# Editing a helical minibinder against a DUF2777 protein

The target was a DUF2777 domain-containing protein from Bacillaceae, possibly one domain of it: MNRQQRSKLIEFQIRAYIEGTIEYINDQWVFFEDESEEASLLEEYLHQELEVLRQSRWRKGVLFEDGKMATADEILLLKSSDTLRIRKNLIYSLERLLEEISDDAFYQFITHLNSLQFSVYDCIYCYNHLTFLKGEDRKEGVNFIIFDNQEDICSIQHHFCYYEKKNDRFEFTLNNGKRTIIEKLSS

The starting binder had 68 residues: NELEALLREYESLNGIIEEKIIALAEEIKESGVYDEEKLNQLSKLLPFYEFMEDAIANVRERIAEEEQ

Co-folded model of the target and the binder:
């Protein structure tokens, strides 16, 4: 169903960005992540989308060499002490799993996950059994997904039964022992 | 003028992304082995190529508007 609606849910997930500042040091651009002692070379993000904070607005563009950033309507030059944010990637297996489930299951999974204060970008482990069942008419099994939002851990068992209809059951278990169950039958 | 120079620069920069896409496609083809990492890299570049194509279209529209 509506892929634009799915994209918006993913786009507005919390903790979707790595934010930090850049400095030009020893003929190299260096990116210093906020609240981290880690630093990386900005060139690791060449030809990828990032955002720079300018005039209290995030400007989206693609990074090129020599501190060039091509936005939708101009080419900017990055400056020392510019604030940047870089979009995180979803774990590949989670991304594939989300593509396999129905729109209703996707919506219910994401909204329930968010209600527990977790983002899809908090995923630290995803076992996607569906990848081993490609091409089969009837698919059933269990997926395992683990989220860590740095305060709590949520483990999820995803029971799927894809015969004539898609049936998805998500069992959320928090590290305090609380369990909730979401079950979706797509017609 | 400045918009035409901007257009040429956008086209040059997007050419870099295009060459990277072509190079990855050729590596996948020549290896004869399924390389999921290279295929994933290729799929991640396509949205950025599209972003640049949209930016190019926008600059061309701005040029057309100023020529009126």
């Amino acid at each position: 169903m509506n892929r634009q609606q799915r994209s918006k849910l993913i786009e507005f997930q919390i903790r979707a960005y790595i934010e930090g500042t850049i400095e030009y040091i020893n003929d190299q651009w260096v990116f210093f992540e906020d609240e981290s002692e880690e630093a990386s070379l900005l060139e690791e993000y060449l030809h990828q989308e990032l955002e720079v904070l300018r005039q209290s607005r995030w400007r989206k563009g693609v990074l090129f060499e020599d501190g060039k950033m091509a936005t939708a309507d101009e080419i900017l030059l990055l400056k020392s002490s510019d604030t940047l944010r870089i979009r995180k990637n979803l774990i590949y297996s989670l991304e594939r799993l989300l593509e396999e489930i129905s729109d209703d299951a996707f919506y219910q999974f994401i909204t329930h996950l968010n209600s527990l204060q977790f983002s899809v970008y908090d995923c630290i482990y995803c076992y996607n059994h569906l990848t081993f069942l490609k091409g089969e008419d009837r698919k059933e099994g269990v997926n395992f997904i683990i989220f860590d939002n740095q305060e709590d851990i949520c483990s999820i068992q995803h029971h799927f039964c894809y015969y004539e209809k898609k049936n998805d059951r998500f069992e959320f278990t928090l590290n305090n022992g609380k369990r909730t169950i979401i079950e979706k039958l797509s017609s | 003028n400045e918009l035409e120079a901007l257009l040429r620069e956008y086209e040059s920069l997007n050419g870099i992304i295009e060459e990277k896409i072509i190079a990855l496609a050729e590596e996948i083809k020549e290896s004869g082995v399924y390389d999921e990492e290279k295929l994933n890299q290729l799929s991640k570049l396509l949205p950025f190529y599209e972003f640049m194509e949209d930016a190019i279209a926008n600059v061309r529209e701005r040029i057309a508007e100023e020529e009126q």

The target site lay mainly on strands and loops. Hydrophobic V62, F64, A70 and I75 sat beside a loop running from T71 to E74, with H47, Q48, E49 and K68 offering polar partners and Y92 lying on a helix. The binder met this surface with two helices.

All structures and effects on binding described here were computed, not measured. Each round edited the best binder so far, the running best, and was compared with it.

## 1. R62→L

Binder R62, on the second helix, hydrogen-bonded to the backbone of target D73. The sequence containing R62→L was predicted to bind more loosely, and it could not be placed reliably on the target. Leucine's side chain cannot donate a hydrogen bond, which probably explains the loss.

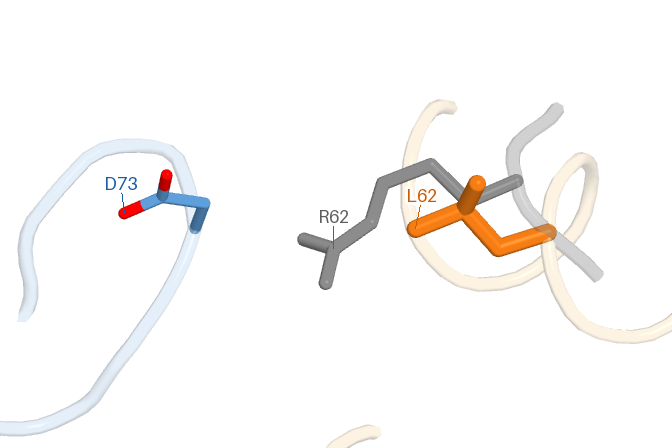
R62→L near target D73, with the old side chain gray, the new one orange and target residues blue. Each close-up shows one of several predicted models, with close polar atoms joined by dashes; the description keeps to bonds found in a majority of the models.

## 2. L13→Q, A55→H and R62→N

Binder L13, on the first helix, packed against target F64 and I75, while A55 touched target A72 and R62 bonded to the D73 backbone. The predicted binding verdict was much worse, with no dependable pose. Polarity on a hydrophobic patch, crowding at A72 or asparagine's shorter reach could each have contributed.

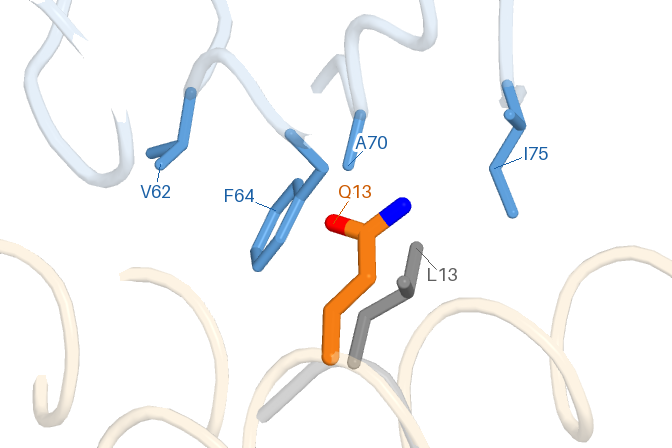
L13→Q overlaid on the earlier pose, with target V62, F64, A70 and I75.

## 3. E36→Q and N58→G

On the second helix, binder E36 packed against and hydrogen-bonded to target Y92, and N58 grazed target A72 and D73. These edits yielded a far looser predicted binder whose position was uncertain. Glutamine removes a charge and glycine tends to destabilize helices, but the two effects were not separated.

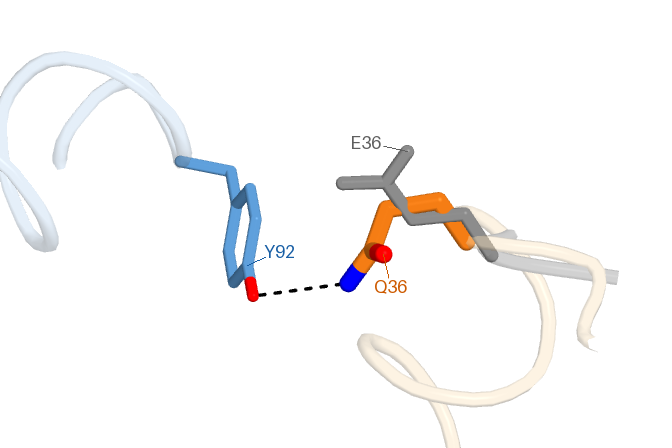
E36→Q beside target Y92.

## 4. L6→F and L13→F

Both leucines of the first helix touched target I75, and L13 also met target F64. The sequence containing both phenylalanines was expected to bind much more loosely and had no credible pose. Hydrophobicity was preserved, so one or both rings may have been the wrong size or shape.

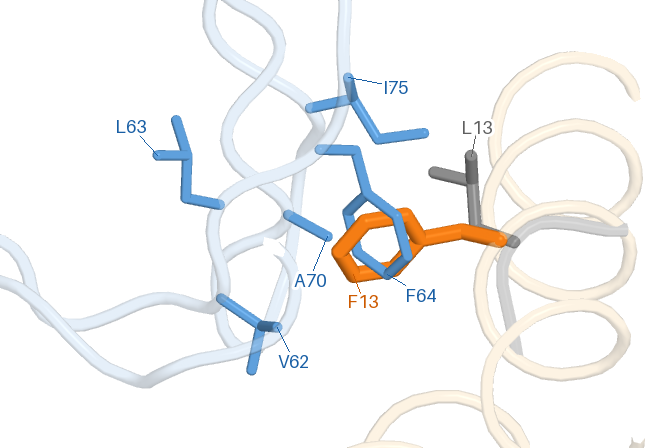
L13→F overlaid on the earlier pose, with target V62, F64, A70 and I75.

## 5. Y10→R, E36→K and F48→L

Binder Y10, on the first helix, packed against target A70, E74 and I75 and hydrogen-bonded to the backbone of T71, D73 and E74. Binder E36 engaged target Y92, and F48 lay against target Q48 and E49. Modelled binding worsened greatly, leaving the arrangement unresolved. Losing tyrosine's combination of ring and hydroxyl was a plausible cause, though not an isolated one.

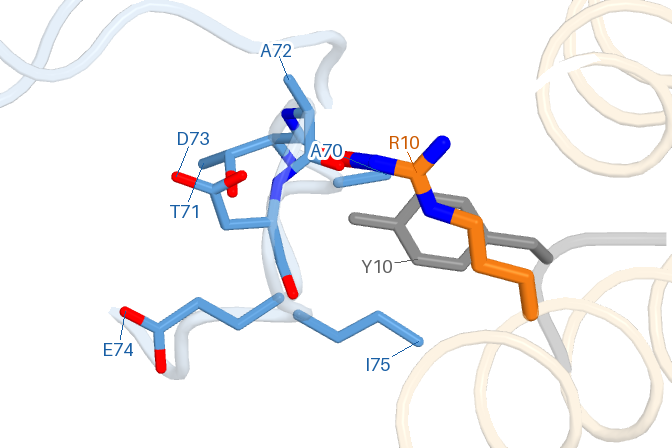
Y10→R beside target A70 through I75.

## 6. E36→S, F48→L and A55→R

Along the second helix, binder E36 touched target Y92, F48 touched Q48 and E49, and A55 touched A72. Together the edits gave a looser predicted binder.

Binder S36 had no stable partner, L48 shifted to target V62, and R55 kept A72 while adding a bond to its backbone. Elsewhere, binder Y10, N40 and F51 lost their packing against target E74, Y92 and G61, respectively. The scattered losses apparently outweighed the new hydrogen bond.

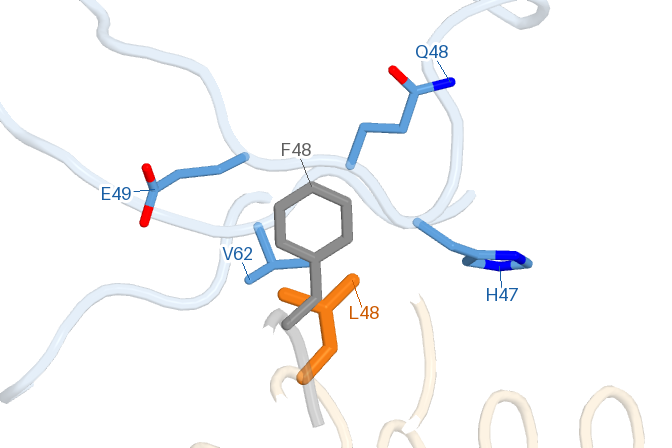
F48→L with target H47, Q48, E49 and V62.

## 7. Y10→K, L13→A and F51→L

Binder Y10 held the target's T71–E74 loop, L13 covered target F64 and I75, and F51, on the second helix, spanned target G61, V62, T71 and A72. The resulting sequence was predicted to bind far more loosely, without a trustworthy pose. Losing two rings and shortening a leucine probably stripped away too much packing surface.

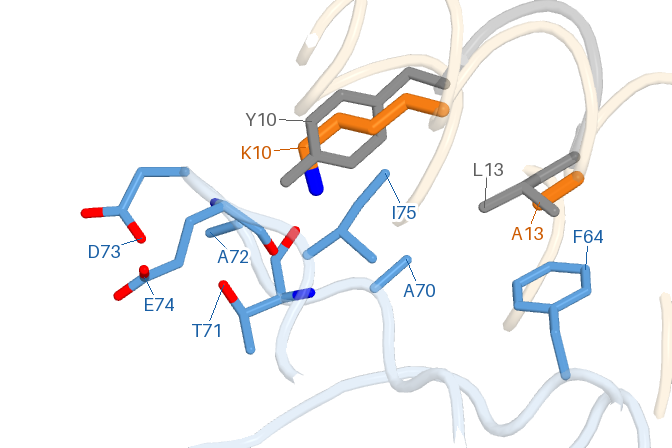
Y10→K and L13→A overlaid on the earlier pose, with target F64 and A70 through I75.

## 8. Y10→L, E36→S and M52→G

Binder Y10 bonded to the target loop and E36 to target Y92, while M52, on the second helix, packed against target V62, F64 and A70. The computed verdict was much worse, and no reliable complex emerged. Leucine lacks tyrosine's hydroxyl and glycine would leave the hydrophobic patch uncovered, either of which might have mattered.

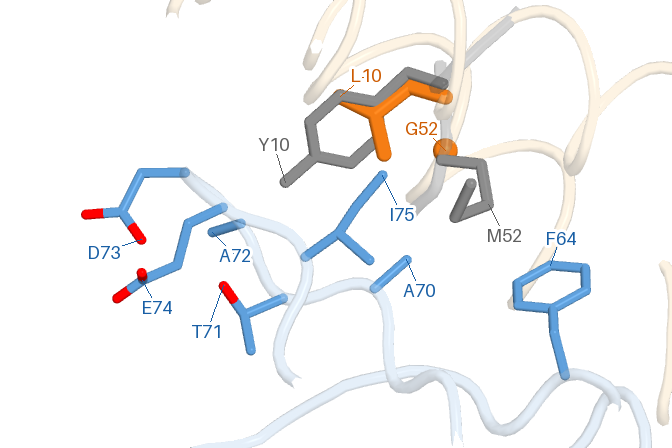
Y10→L and M52→G overlaid on the earlier pose, with target F64 and A70 through I75.

## 9. E9→G, F51→Y and R62→E

Binder E9, on the first helix, formed a salt bridge with target K68 and touched I75. Binder F51 lay between the target's strand and loop, and R62 reached the target D73 backbone. These edits produced a far looser predicted binder with an uncertain placement. They removed a charge pair, added a hydroxyl to a packed ring and put an acid near an acidic loop, so several explanations were possible.

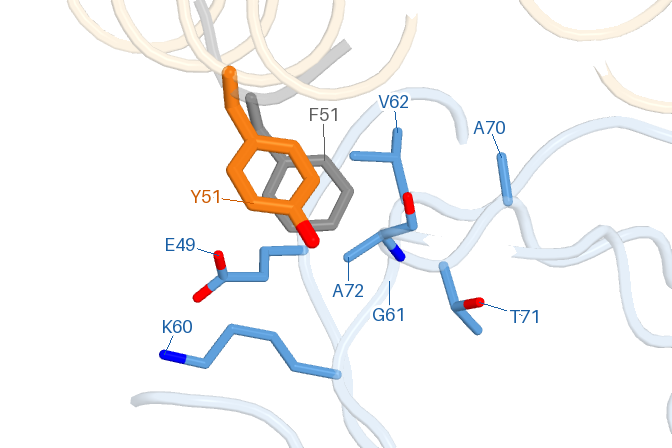
F51→Y overlaid on the earlier pose, with target G61, V62, T71 and A72.

## 10. N40→S and E66→A

On the second helix, binder N40 packed against target Y92, whereas E66 had no lasting target contact. The sequence containing both edits was predicted to bind more tightly and replaced the starting design as the running best. S40 only brushed Y92 and A66 stayed clear of the target, so the contacts did not explain the gain.

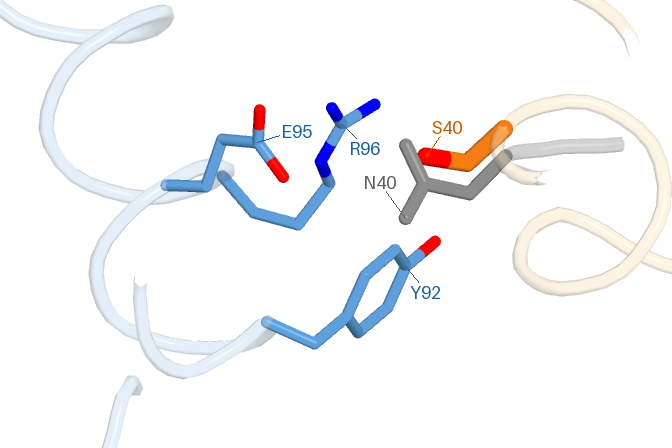
N40→S with target Y92, E95 and R96, the old binder overlaid on the new pose.

## 11. N14→H

Binder N14, on the first helix, had no consistent target partner. With N14→H, predicted binding worsened. H14 found no partner either, but binder M52 lost its packing against target V62, suggesting an indirect change in how the helices sat.

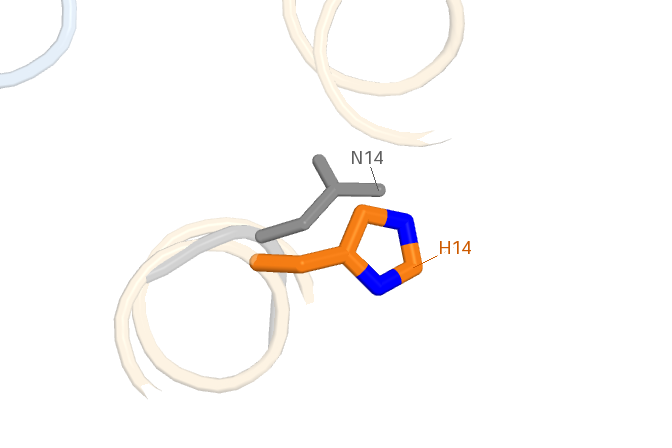
N14→H, with no target residue close enough to draw.

## 12. P47→S

Binder P47 lay within the second helix, without a stable target contact. P47→S yielded a much looser predicted binder that could not be positioned with confidence. Contacts offered no explanation, though proline can bend a helix and may have helped orient its neighbours in this sequence.

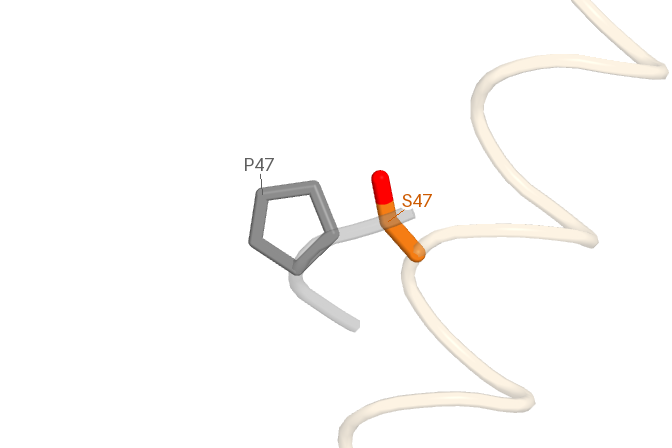
P47→S, with no target residue close enough to draw.

## 13. L13→N, S40→E and F48→W

Binder L13 packed against target F64 and I75, S40 skimmed Y92, and F48 rested on Q48 and E49. The edited sequence was expected to bind far more loosely, and its pose was unreliable. A polar group on the hydrophobic patch and a larger ring at binder position 48 were plausible, unseparated causes.

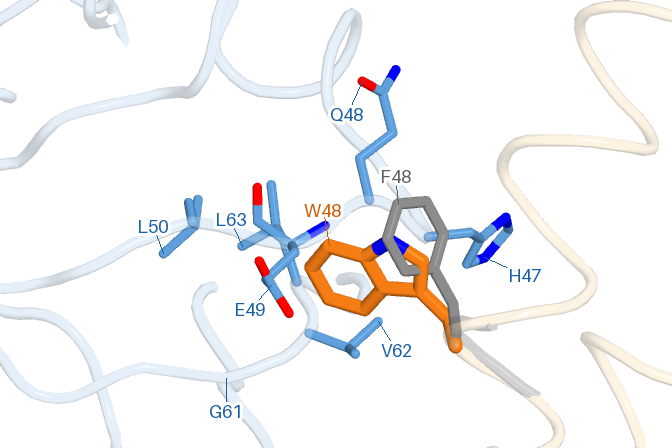
F48→W overlaid on the earlier pose, with target H47, Q48, E49 and V62.

## 14. I17→L, P47→S and R60→E

Binder I17, on the first helix, packed against target F64, while P47 and R60 had no persistent target contacts. The modelled verdict improved, and all three edits entered the running best.

Binder L17 reached target H47 as well as F64, and K44 gained a hydrogen bond to target N89. Binder S47 and E60 made no lasting contact. Because P47→S alone had been strongly disfavored, its effect evidently depended on one or both companions. Leucine's broader packing may have helped, but was not tested alone.

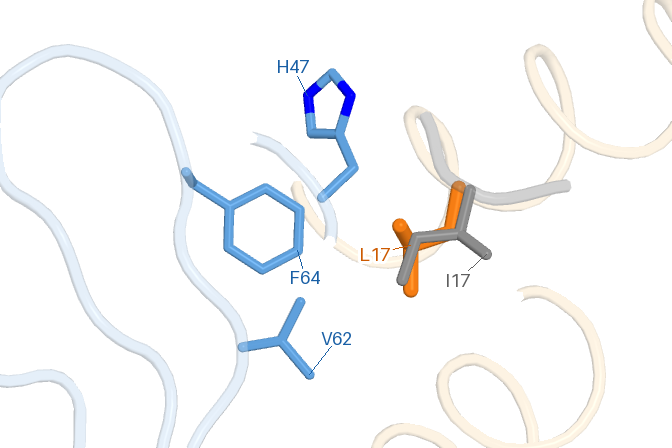
I17→L with target H47, V62 and F64.

## 15. K44→P

Binder K44, on the second helix, now hydrogen-bonded to target N89. K44→P gave a far looser predicted binder with no convincing pose. Proline cannot make that bond and also interrupts helical backbone bonding, so it probably harmed both contact and shape.

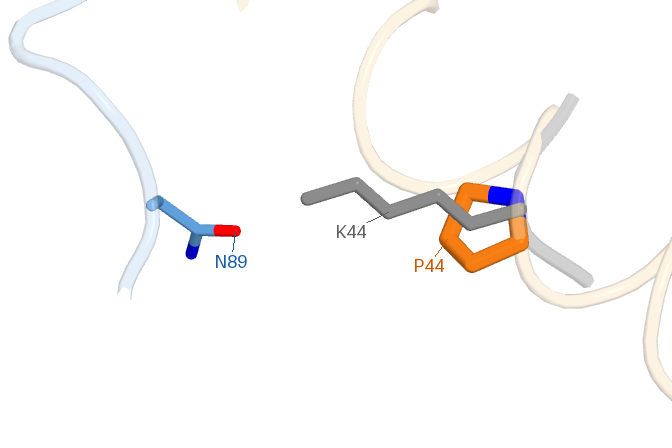
K44→P overlaid on the earlier pose, with target N89.

## 16. E9→K

Binder E9 paired with target K68 and packed against I75. The sequence containing E9→K was predicted to bind much more loosely, with its placement in doubt. Attraction to K68 presumably became repulsion. Round 9, which also removed this acid, was consistent with the salt bridge mattering.

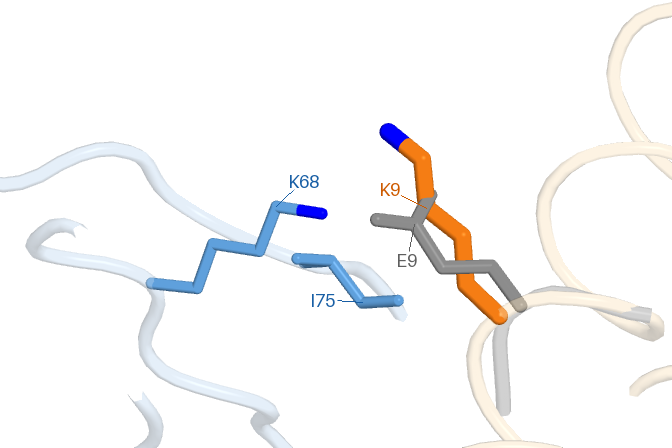
E9→K overlaid on the earlier pose, with target K68 and I75.

## 17. F51→L

Binder F51 covered target G61, V62, T71 and A72. With F51→L, computed binding worsened sharply and no dependable pose remained. Leucine is hydrophobic but probably could not span strand and loop as the flat ring did. Tyrosine had also fared poorly here, though alongside other edits.

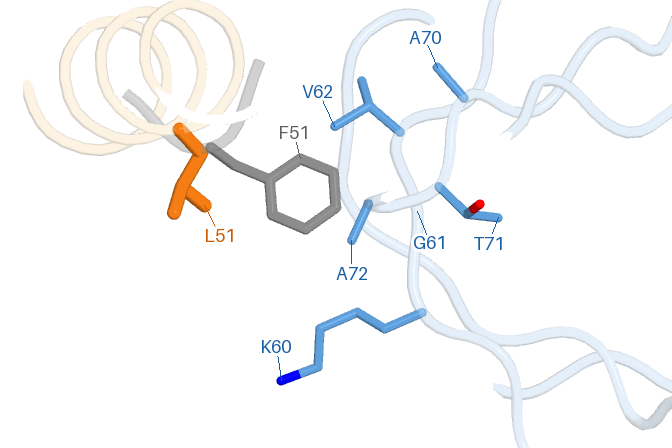
F51→L overlaid on the earlier pose, with target G61, V62, T71 and A72.

## 18. F48→S

Binder F48 lay against the polar target residues Q48 and E49. F48→S yielded a tighter predicted binder and became the running best.

Binder S48 hydrogen-bonded to the target H47 backbone and touched V62. Binder K44 gained packing against target Q48, S47 bonded to E49, and N58 bonded to the A72 backbone. In exchange, binder Y10 lost its bond to target D73, L13 left I75, and I16 left H47. A small polar side chain probably let the second helix settle against this polar edge, which leucine and tryptophan, tried only in combinations, would be less able to do.

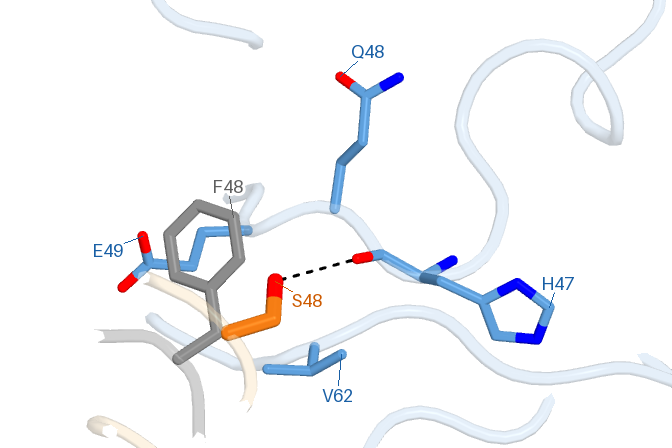
F48→S with target H47, Q48, E49 and V62.

## The resulting design and what the target favors

The overall best design carried I17→L, N40→S, P47→S, F48→S, R60→E and E66→A. It was predicted to bind far better than the start, with a confidently modelled interface.

Its sequence was: NELEALLREYESLNGILEEKIIALAEEIKESGVYDEEKLSQLSKLLSSYEFMEDAIANVEERIAEAEQ

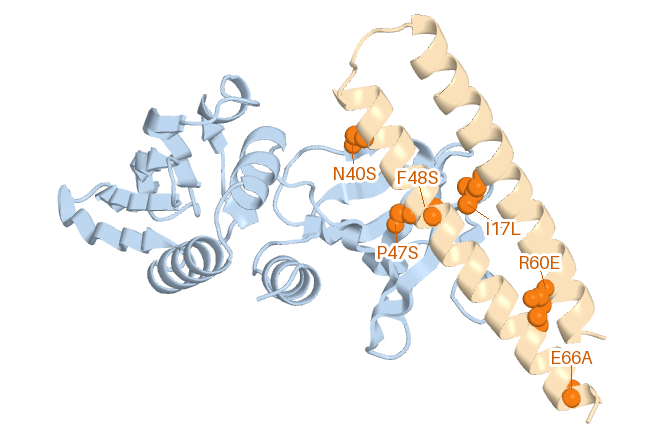
The final complex, with the target pale blue, the binder pale orange and side chains changed from the start as orange spheres.

The predictions favored a hydrophobic centre with a polar rim. Single edits gave the clearest support for binder phenylalanine at 51 across the target's strand and loop, an acid at 9 facing target K68, arginine at 62 reaching the D73 backbone, and serine at 48 bonding to the H47 backbone.

Evidence from combined edits was less direct. It favored keeping binder Y10 against the target's T71–E74 loop, and flexible or branched hydrophobic side chains at 6, 13, 17 and 52 over target V62, F64, A70 and I75. Binder E36 stayed against target Y92, and the small A55 against A72.

The predictions argued against a positive charge facing target K68, leucine at binder 51 or 62, proline at 44 and, more tentatively, polar or aromatic replacements at 13. Binder positions without direct contacts also called for care: histidine at 14 was disfavored, and serine at 47 was favored only in company with other edits.